Side-Chain Swaps in a Minibinder Against a Gadiform THD Domain-Containing Protein

A site built mostly of β-strands poses a mixed chemical problem. Nonpolar side chains lie close to charged and polar ones, and a partner that covers the former risks stripping water from the latter without offering anything in return. The target here, a THD domain-containing protein from Gadiformes, presented such a surface to a minibinder of 66 residues. All structures and outcomes described below were computed, with each design judged at its predicted interface, and none was measured.

Target sequence, possibly a single domain of the protein: MSKAVRYNKEQGTFIVERAGVYFLYCQVLFNEQESHYVKLDLVARGLKTQRLQCMEGYGTTPAAGPQLFHFLKPCQVSGLLRLDKGAELQAVTGASFKLHAFGKTSSSPHVFSIFKVN

Starting binder sequence: SDRKTLYLWYDSGEKIFYAEIYNSNGKLLQRAEIEADADEAEDYIELFRDFYSSFPNYDVYVEDRN

Structure prediction before any mutation:
């Protein structure tokens, strides 16, 4: 009996071991100052590329503060993908987007969950 | 519970199946872009429609945006 998904620690990806339909869920908390928007992609690479994404926009009226204003903005994405054996899954944010810091004993606000539906 | 609207369509020129979810205020919550040929896109439309139509708070639309 094999697991449906394994983690590739070297590349930071999940590898699909059994073909099927999967429900994916990812949440990332952004801590942004300057961007008009933030984006989170769940990318599946295999025979074809598949992408689930959320985007969160900011208005044109920034909040005032003692420094540049900050938005704590969750981006949640979920959905179904049909995945073949060997597909690689990765959560991707832009390099310029700032994630909310954690590193103490507090729980991570960032989640990546994968469930095989059938 | 907030009502959501799911739009599904296939762009045959790009060969990409799209799915977009909006909340009741018209805000785009998430988007799917899935490389697919026409047969695969029909499978995805059925899969998404069946799954999301099972929830009472979703309206699901299949569109032709070609």
């Amino acid at each position: 009996m094999s697991k449906a998904v394994r983690y590739n620690k070297e590349q930071g990806t999940f590898i699909v071991e059994r073909a099927g339909v999967y429900f994916l869920y990812c949440q990332v908390l952004f801590n942004e100052q300057e961007s008009h928007y933030v984006k989170l992609d769940l990318v599946a690479r295999g025979l074809k590329t598949q992408r689930l994404q959320c985007m969160e926009g900011y208005g044109t009226t920034p909040a005032a503060g003692p420094q540049l204003f900050h938005f704590l903005k969750p981006c949640q994405v979920s959905g179904l993908l049909r995945l073949d054996k060997g597909a690689e899954l990765q959560a991707v944010t832009g390099a310029s987007f700032k994630l909310h810091a954690f590193g103490k004993t507090s729980s991570s606000p960032h989640v990546f969950s994968i469930f095989k539906v059938n | 519970s907030d009502r959501k609207t799911l739009y599904l369509w296939y762009d045959s020129g790009e060969k990409i199946f799209y799915a977009e979810i909006y909340n009741s205020n018209g805000k785009l919550l998430q988007r799917a872009e899935i490389e697919a040929d026409a047969d695969e896109a029909e499978d995805y439309i059925e899969l998404f429609r069946d799954f999301y139509s099972s929830f009472p708070n979703y309206d699901v639309y299949v569109e032709d945006r070609n």

Each mutant carried one or more swaps in the binder and was compared with the incumbent, the best design up to that point. The first incumbent was the starting design, which could not be placed on the target with confidence.

The binder with K27→M/L47→I was predicted to underperform the incumbent. The swaps removed a positive charge from a binder loop and moved a side-chain branch closer to the backbone in the first helix. Neither design had a reliable pose, so the loss could not be traced to a contact or assigned to either swap.

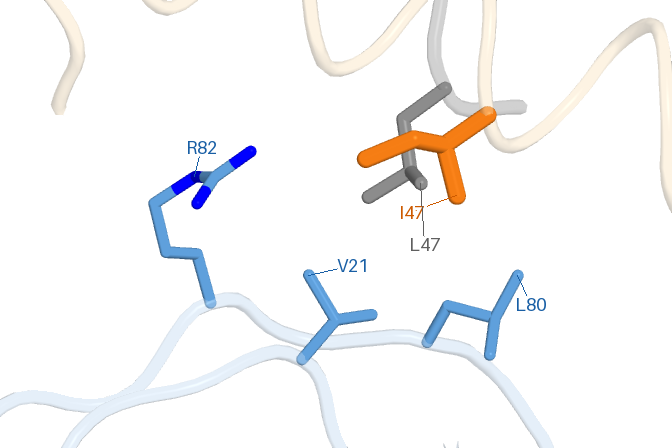
The binder's L47→I swap near target V21, L80 and R82, with the old side chain in gray, the new one in orange and target residues in blue. Here and below, any dashes link polar atoms that lie close in one sampled model; the text counts only contacts that most of the models share.

Carrying L47→V alone, the binder was expected to bind worse than the incumbent. Its placement remained uncertain. Valine and isoleucine both branch at the β-carbon and generally suit helices less well than leucine, which may have counted against both mutants at this position.

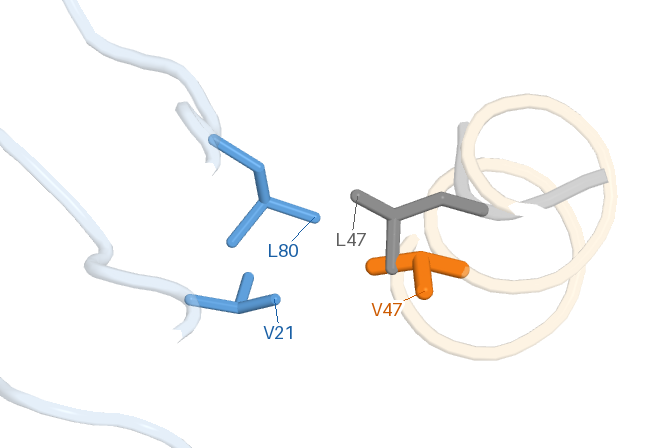
The binder's L47→V swap, shown with target V21 and L80.

Modeling suggested that, upon I34→A, the binder lost affinity for the target. The swap cut a bulky nonpolar side chain in the third strand down to a methyl group. Less hydrophobic surface was a plausible cause, but there was no dependable pose in which to check it.

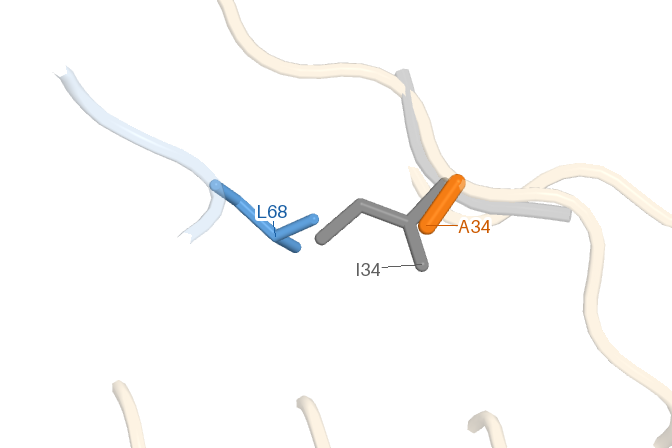
The binder's I34→A swap with target L68, the old binder having been laid onto the new pose.

L29→W left the design about as good a binder in the prediction. Contacts could now be discerned, as W29 in the third strand formed a backbone-to-backbone hydrogen bond with target M55 and a hydrogen bond to target E56. They brought no clear advantage, and the swap was not kept.

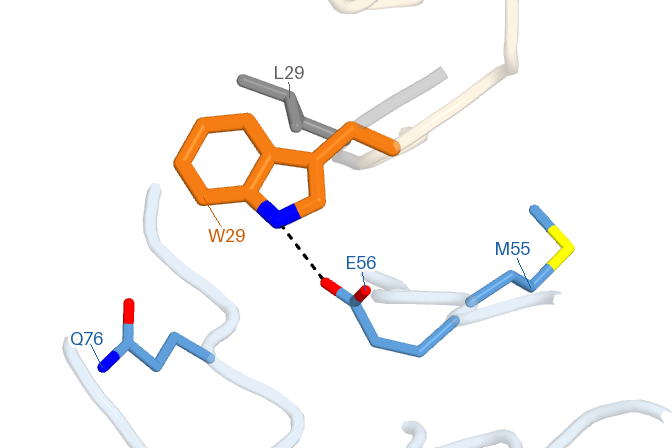
The binder's L29→W swap, shown with target M55, E56 and Q76.

The binder with D37→E fell short of the incumbent in predicted binding. This loop swap preserved the negative charge and lengthened the side chain by a methylene group. With both poses uncertain, no contact explained the decline.

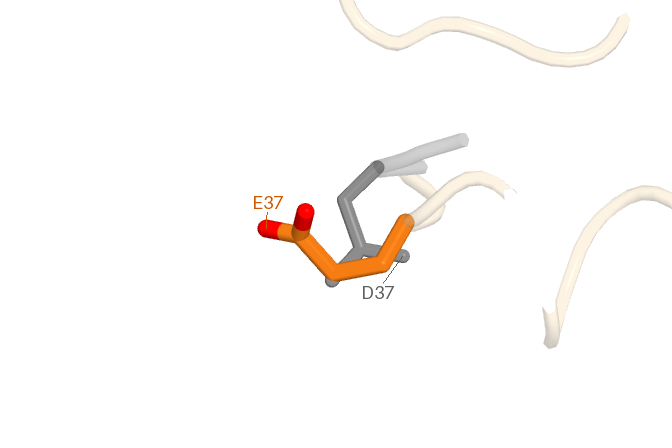
The binder's D37→E swap, with no target residue close enough to be drawn.

With A32→E, the binder was computed to bind less well than the incumbent. A small nonpolar residue in the third strand had become a longer, acidic one. Carboxylates are costly to remove from water, although the complex was too poorly defined to show whether this one was buried.

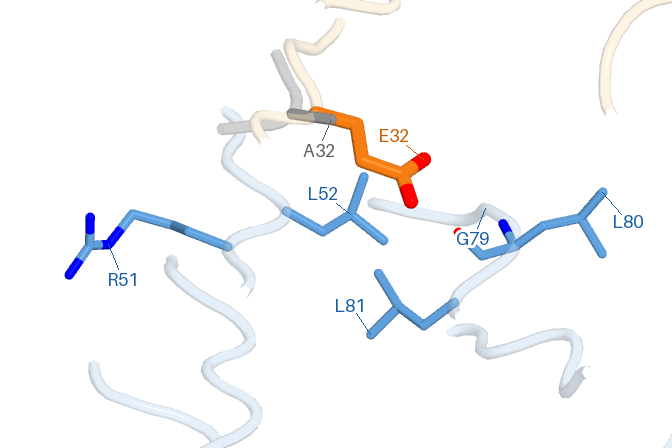
The binder's A32→E swap, shown with target R51, L52, G79, L80 and L81.

Upon I34→T/F51→I, the modeled affinity fell. Threonine retained the branching of isoleucine in the third strand but added a hydroxyl, while the helix lost an aromatic ring. Both swaps reduced nonpolar surface, yet their effects could not be separated, and the pose was again unresolved.

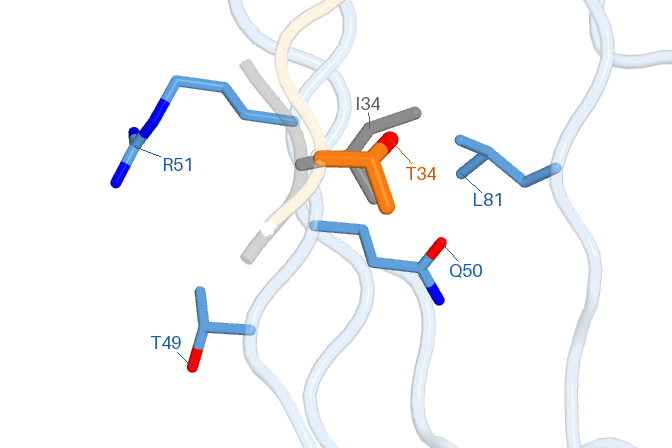
The binder's I34→T swap, shown with target T49, Q50, R51 and L81.

A32→Q yielded a roughly equal binder by prediction and was not retained. No trustworthy pose emerged. Glutamine is nearly the size of glutamate but neutral, so its tolerance suggested that bulk alone had not been the difficulty at this strand position.

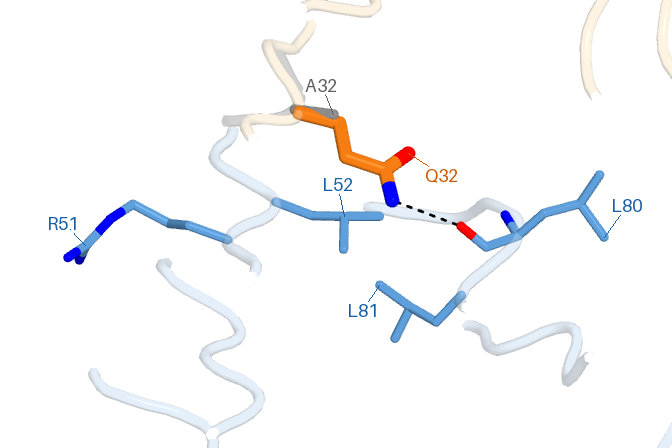
The binder's A32→Q swap, shown with target R51, L52, L80 and L81.

The binder with A32→K was predicted to be outbound by the incumbent. Charges of both signs had now fared worse than alanine, whereas a neutral amide had not. Position 32 therefore seemed to prefer an uncharged residue, a tentative inference because none of these designs could be docked reliably.

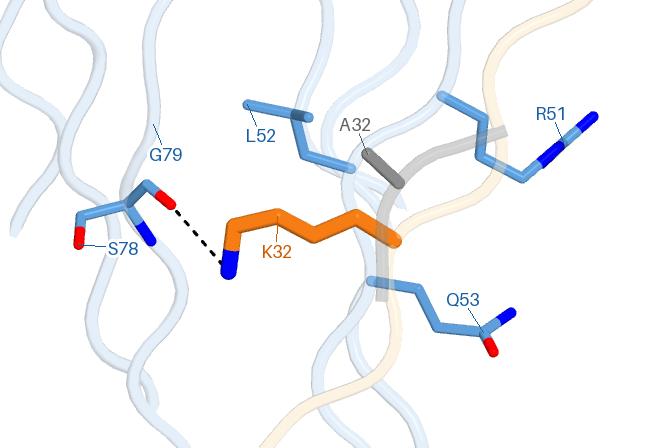
The binder's A32→K swap, shown with target R51, L52, Q53, S78 and G79.

Carrying E42→A, the binder was predicted to bind better and became the new incumbent. The complex now had a defined pose, although A42, in the first helix, made no persistent contact with the target. The benefit was presumably indirect. Alanine favors helices, and removing a carboxylate from a stretch that also held D39, E40, D43 and E46 may have eased repulsion within the binder.

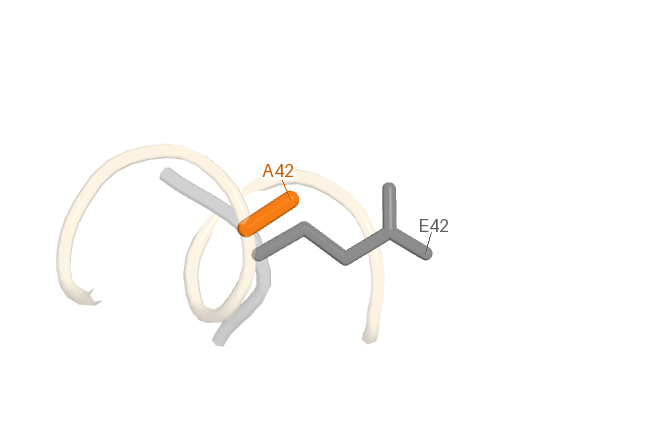
The binder's E42→A swap, with no target residue near enough to be drawn.

Modeling indicated that F51→V cost the binder affinity. In the incumbent, F51 projected from the first helix and rested against target F23 and L80, whereas the mutant could no longer be positioned with confidence. A phenyl ring suits such aromatic and aliphatic neighbors, and the smaller valine probably could not cover them. The earlier decline with isoleucine here was consistent with this reading, although that mutant had carried a second swap.

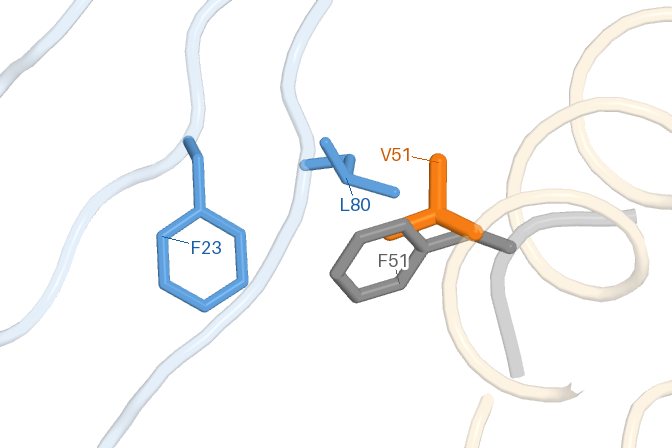
The binder's F51→V swap, shown with target F23 and L80.

Y18→K/R31→I made the design a far stronger binder in the prediction, and both swaps were carried forward. Position 18, in the second strand, had no lasting contact with the target before or after. In the third strand, I31 preserved the backbone hydrogen bond that R31 had made with target Q53 and added packing against target Q53 and M55. Elsewhere, binder L28 came to lie against target M55 and binder E33 gained a salt bridge to target R51, while binder Q30 lost its packing with target C54. Isoleucine favors strands, and removing a positive charge near target R51 may also have helped. Neither swap was tested alone, however, so the gain belonged to the pair.

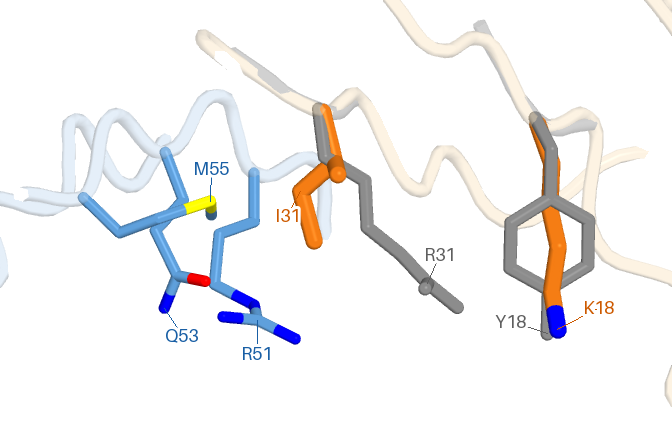
The binder's R31→I/Y18→K swaps, shown with target R51, Q53 and M55.

The binder with E40→L/F51→V was predicted to underperform the incumbent by a wide margin. E40, in the first helix, had packed against target K48 and formed a salt bridge with it, and F51 had covered target F23 and L80. The mutant had no credible pose. Leucine cannot pair with a lysine's charge, which may have compounded the harm already seen with F51→V, but the share due to E40→L was not isolated.

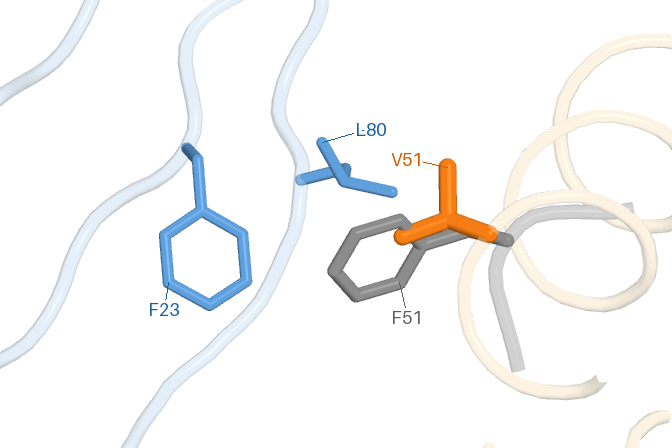
The binder's F51→V swap from the double mutant, shown with target F23 and L80.

With F48→W, the binder was expected to bind more tightly, and it replaced the incumbent. F48, in the first helix, had lain against target L80. W48 kept that contact, extended across target L52 and G79, and formed a hydrogen bond to the backbone of L80. Binder Q30 also regained its packing with target C54. Tryptophan appeared well suited to this spot, since its broad ring can approach a glycine closely and its indole NH offers a donor that phenylalanine lacks.

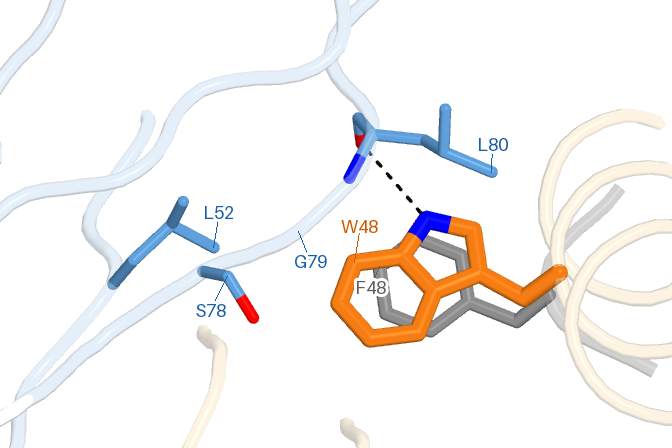
The binder's F48→W swap, shown with target L52, S78, G79 and L80.

Modeling suggested that, upon E33→D, the binder retained about the same affinity, and the incumbent stood. Both residues, in the third strand, made a backbone hydrogen bond and a salt bridge with target R51. The long, flexible arginine could apparently reach a carboxylate on either length of side chain.

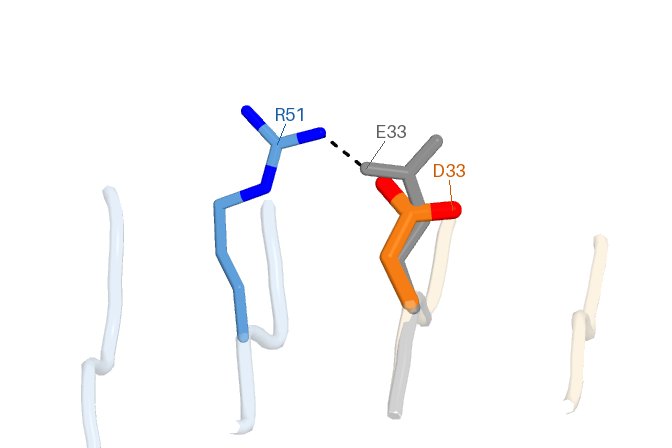
The binder's E33→D swap, shown with target R51.

L28→A/A36→N left the design a much weaker binder by computation. Both positions lay in loops. L28 had packed against target M55, which A28 only grazed, while position 36 had marginal contact with target K48 before and after. Lost nonpolar cover over the methionine was the more visible explanation, but an effect of asparagine on its own loop could not be excluded.

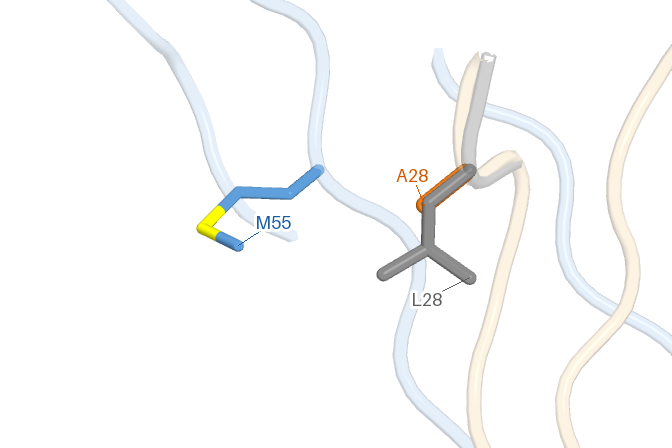
The binder's L28→A swap, shown with target M55.

The binder with L29→M roughly matched the incumbent in predicted binding and was not adopted. L29 had only brushed target Q53, C54 and M55, whereas M29 made a backbone hydrogen bond with M55, as tryptophan had done earlier. Such a bond involves no side-chain atoms, and the similar outcomes suggested that this strand position discriminated little among large nonpolar residues.

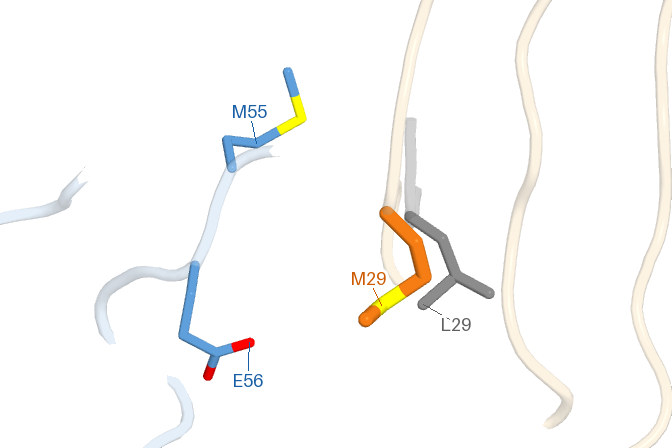
The binder's L29→M swap, shown with target M55 and E56.

Carrying I34→E, the binder was predicted to bind far worse than the incumbent. I34 had packed against target Q50 and L81. E34 still lay against Q50 and gained a hydrogen bond to it, but no longer reached L81, and binder Y44 lost its hydrogen bonds to target Q50 and the backbone of target R82. The carboxylate seemed to have traded nonpolar packing for a polar contact at its neighbor's expense. Together with the declines for alanine and, in a double mutant, threonine, this pointed to a need for hydrophobic bulk at position 34.

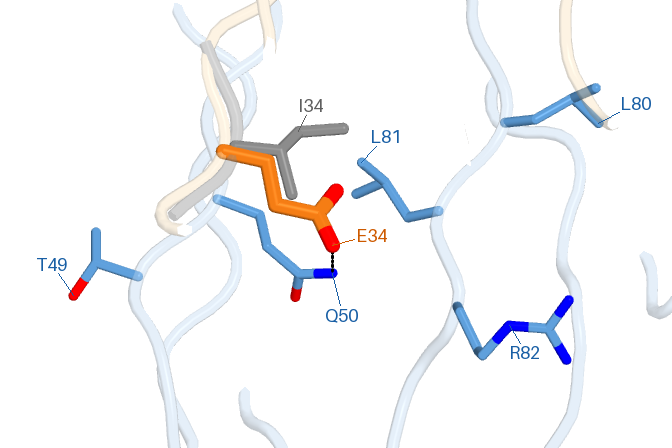
The binder's I34→E swap, shown with target T49, Q50, L80, L81 and R82.

The best design overall thus carried Y18→K/R31→I/E42→A/F48→W. It was predicted to bind far better than the starting design, and its interface was modeled with confidence.

Final binder sequence: SDRKTLYLWYDSGEKIFKAEIYNSNGKLLQIAEIEADADEAADYIELWRDFYSSFPNYDVYVEDRN

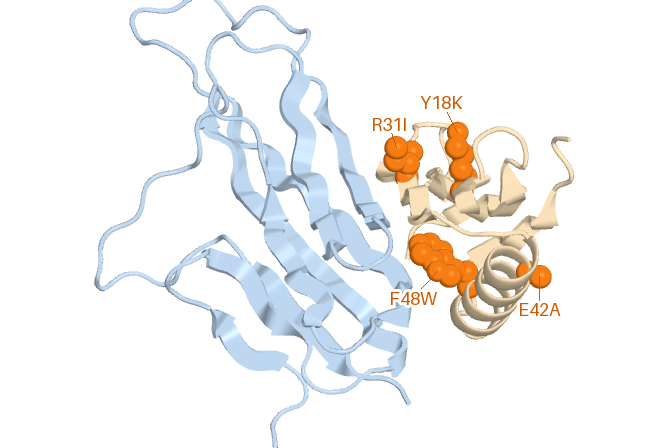
The whole final complex, with the target in pale blue, the binder in pale orange and the side chains that differ from the start as orange spheres.

Taken together, the predictions favored a binder that paired a strand with the target's backbone and laid a helix over the adjacent nonpolar surface. Binder I31, E33 and E35 made backbone hydrogen bonds with target Q53, R51 and T49, respectively. Along this strand, the preferred design had isoleucine at 31, glutamine at 30 against target C54, V77 and the backbone of S78, and a bulky hydrophobic residue at 34 against target Q50 and L81. Leucine at 28, in the preceding loop, covered target M55.

On the helix, the models favored large nonpolar and aromatic side chains: L47 against target V21 and L80, W48 across target L52, G79 and L80, and F51 against target F23 and L80. Binder Y44 combined packing on target L81 with hydrogen bonds to target Q50 and the backbone of R82. Complementary charges completed the interface, with either acidic residue at binder position 33 facing target R51, binder E40 facing target K48, and binder K27 facing target E56. Away from the contact surface, alanine was preferred to glutamate at 42. The predictions disfavored smaller or charged residues at 34, loss of the ring at 51 and probably loss of leucine at 28, and, less certainly, β-branching at 47 and charge of either sign at 32.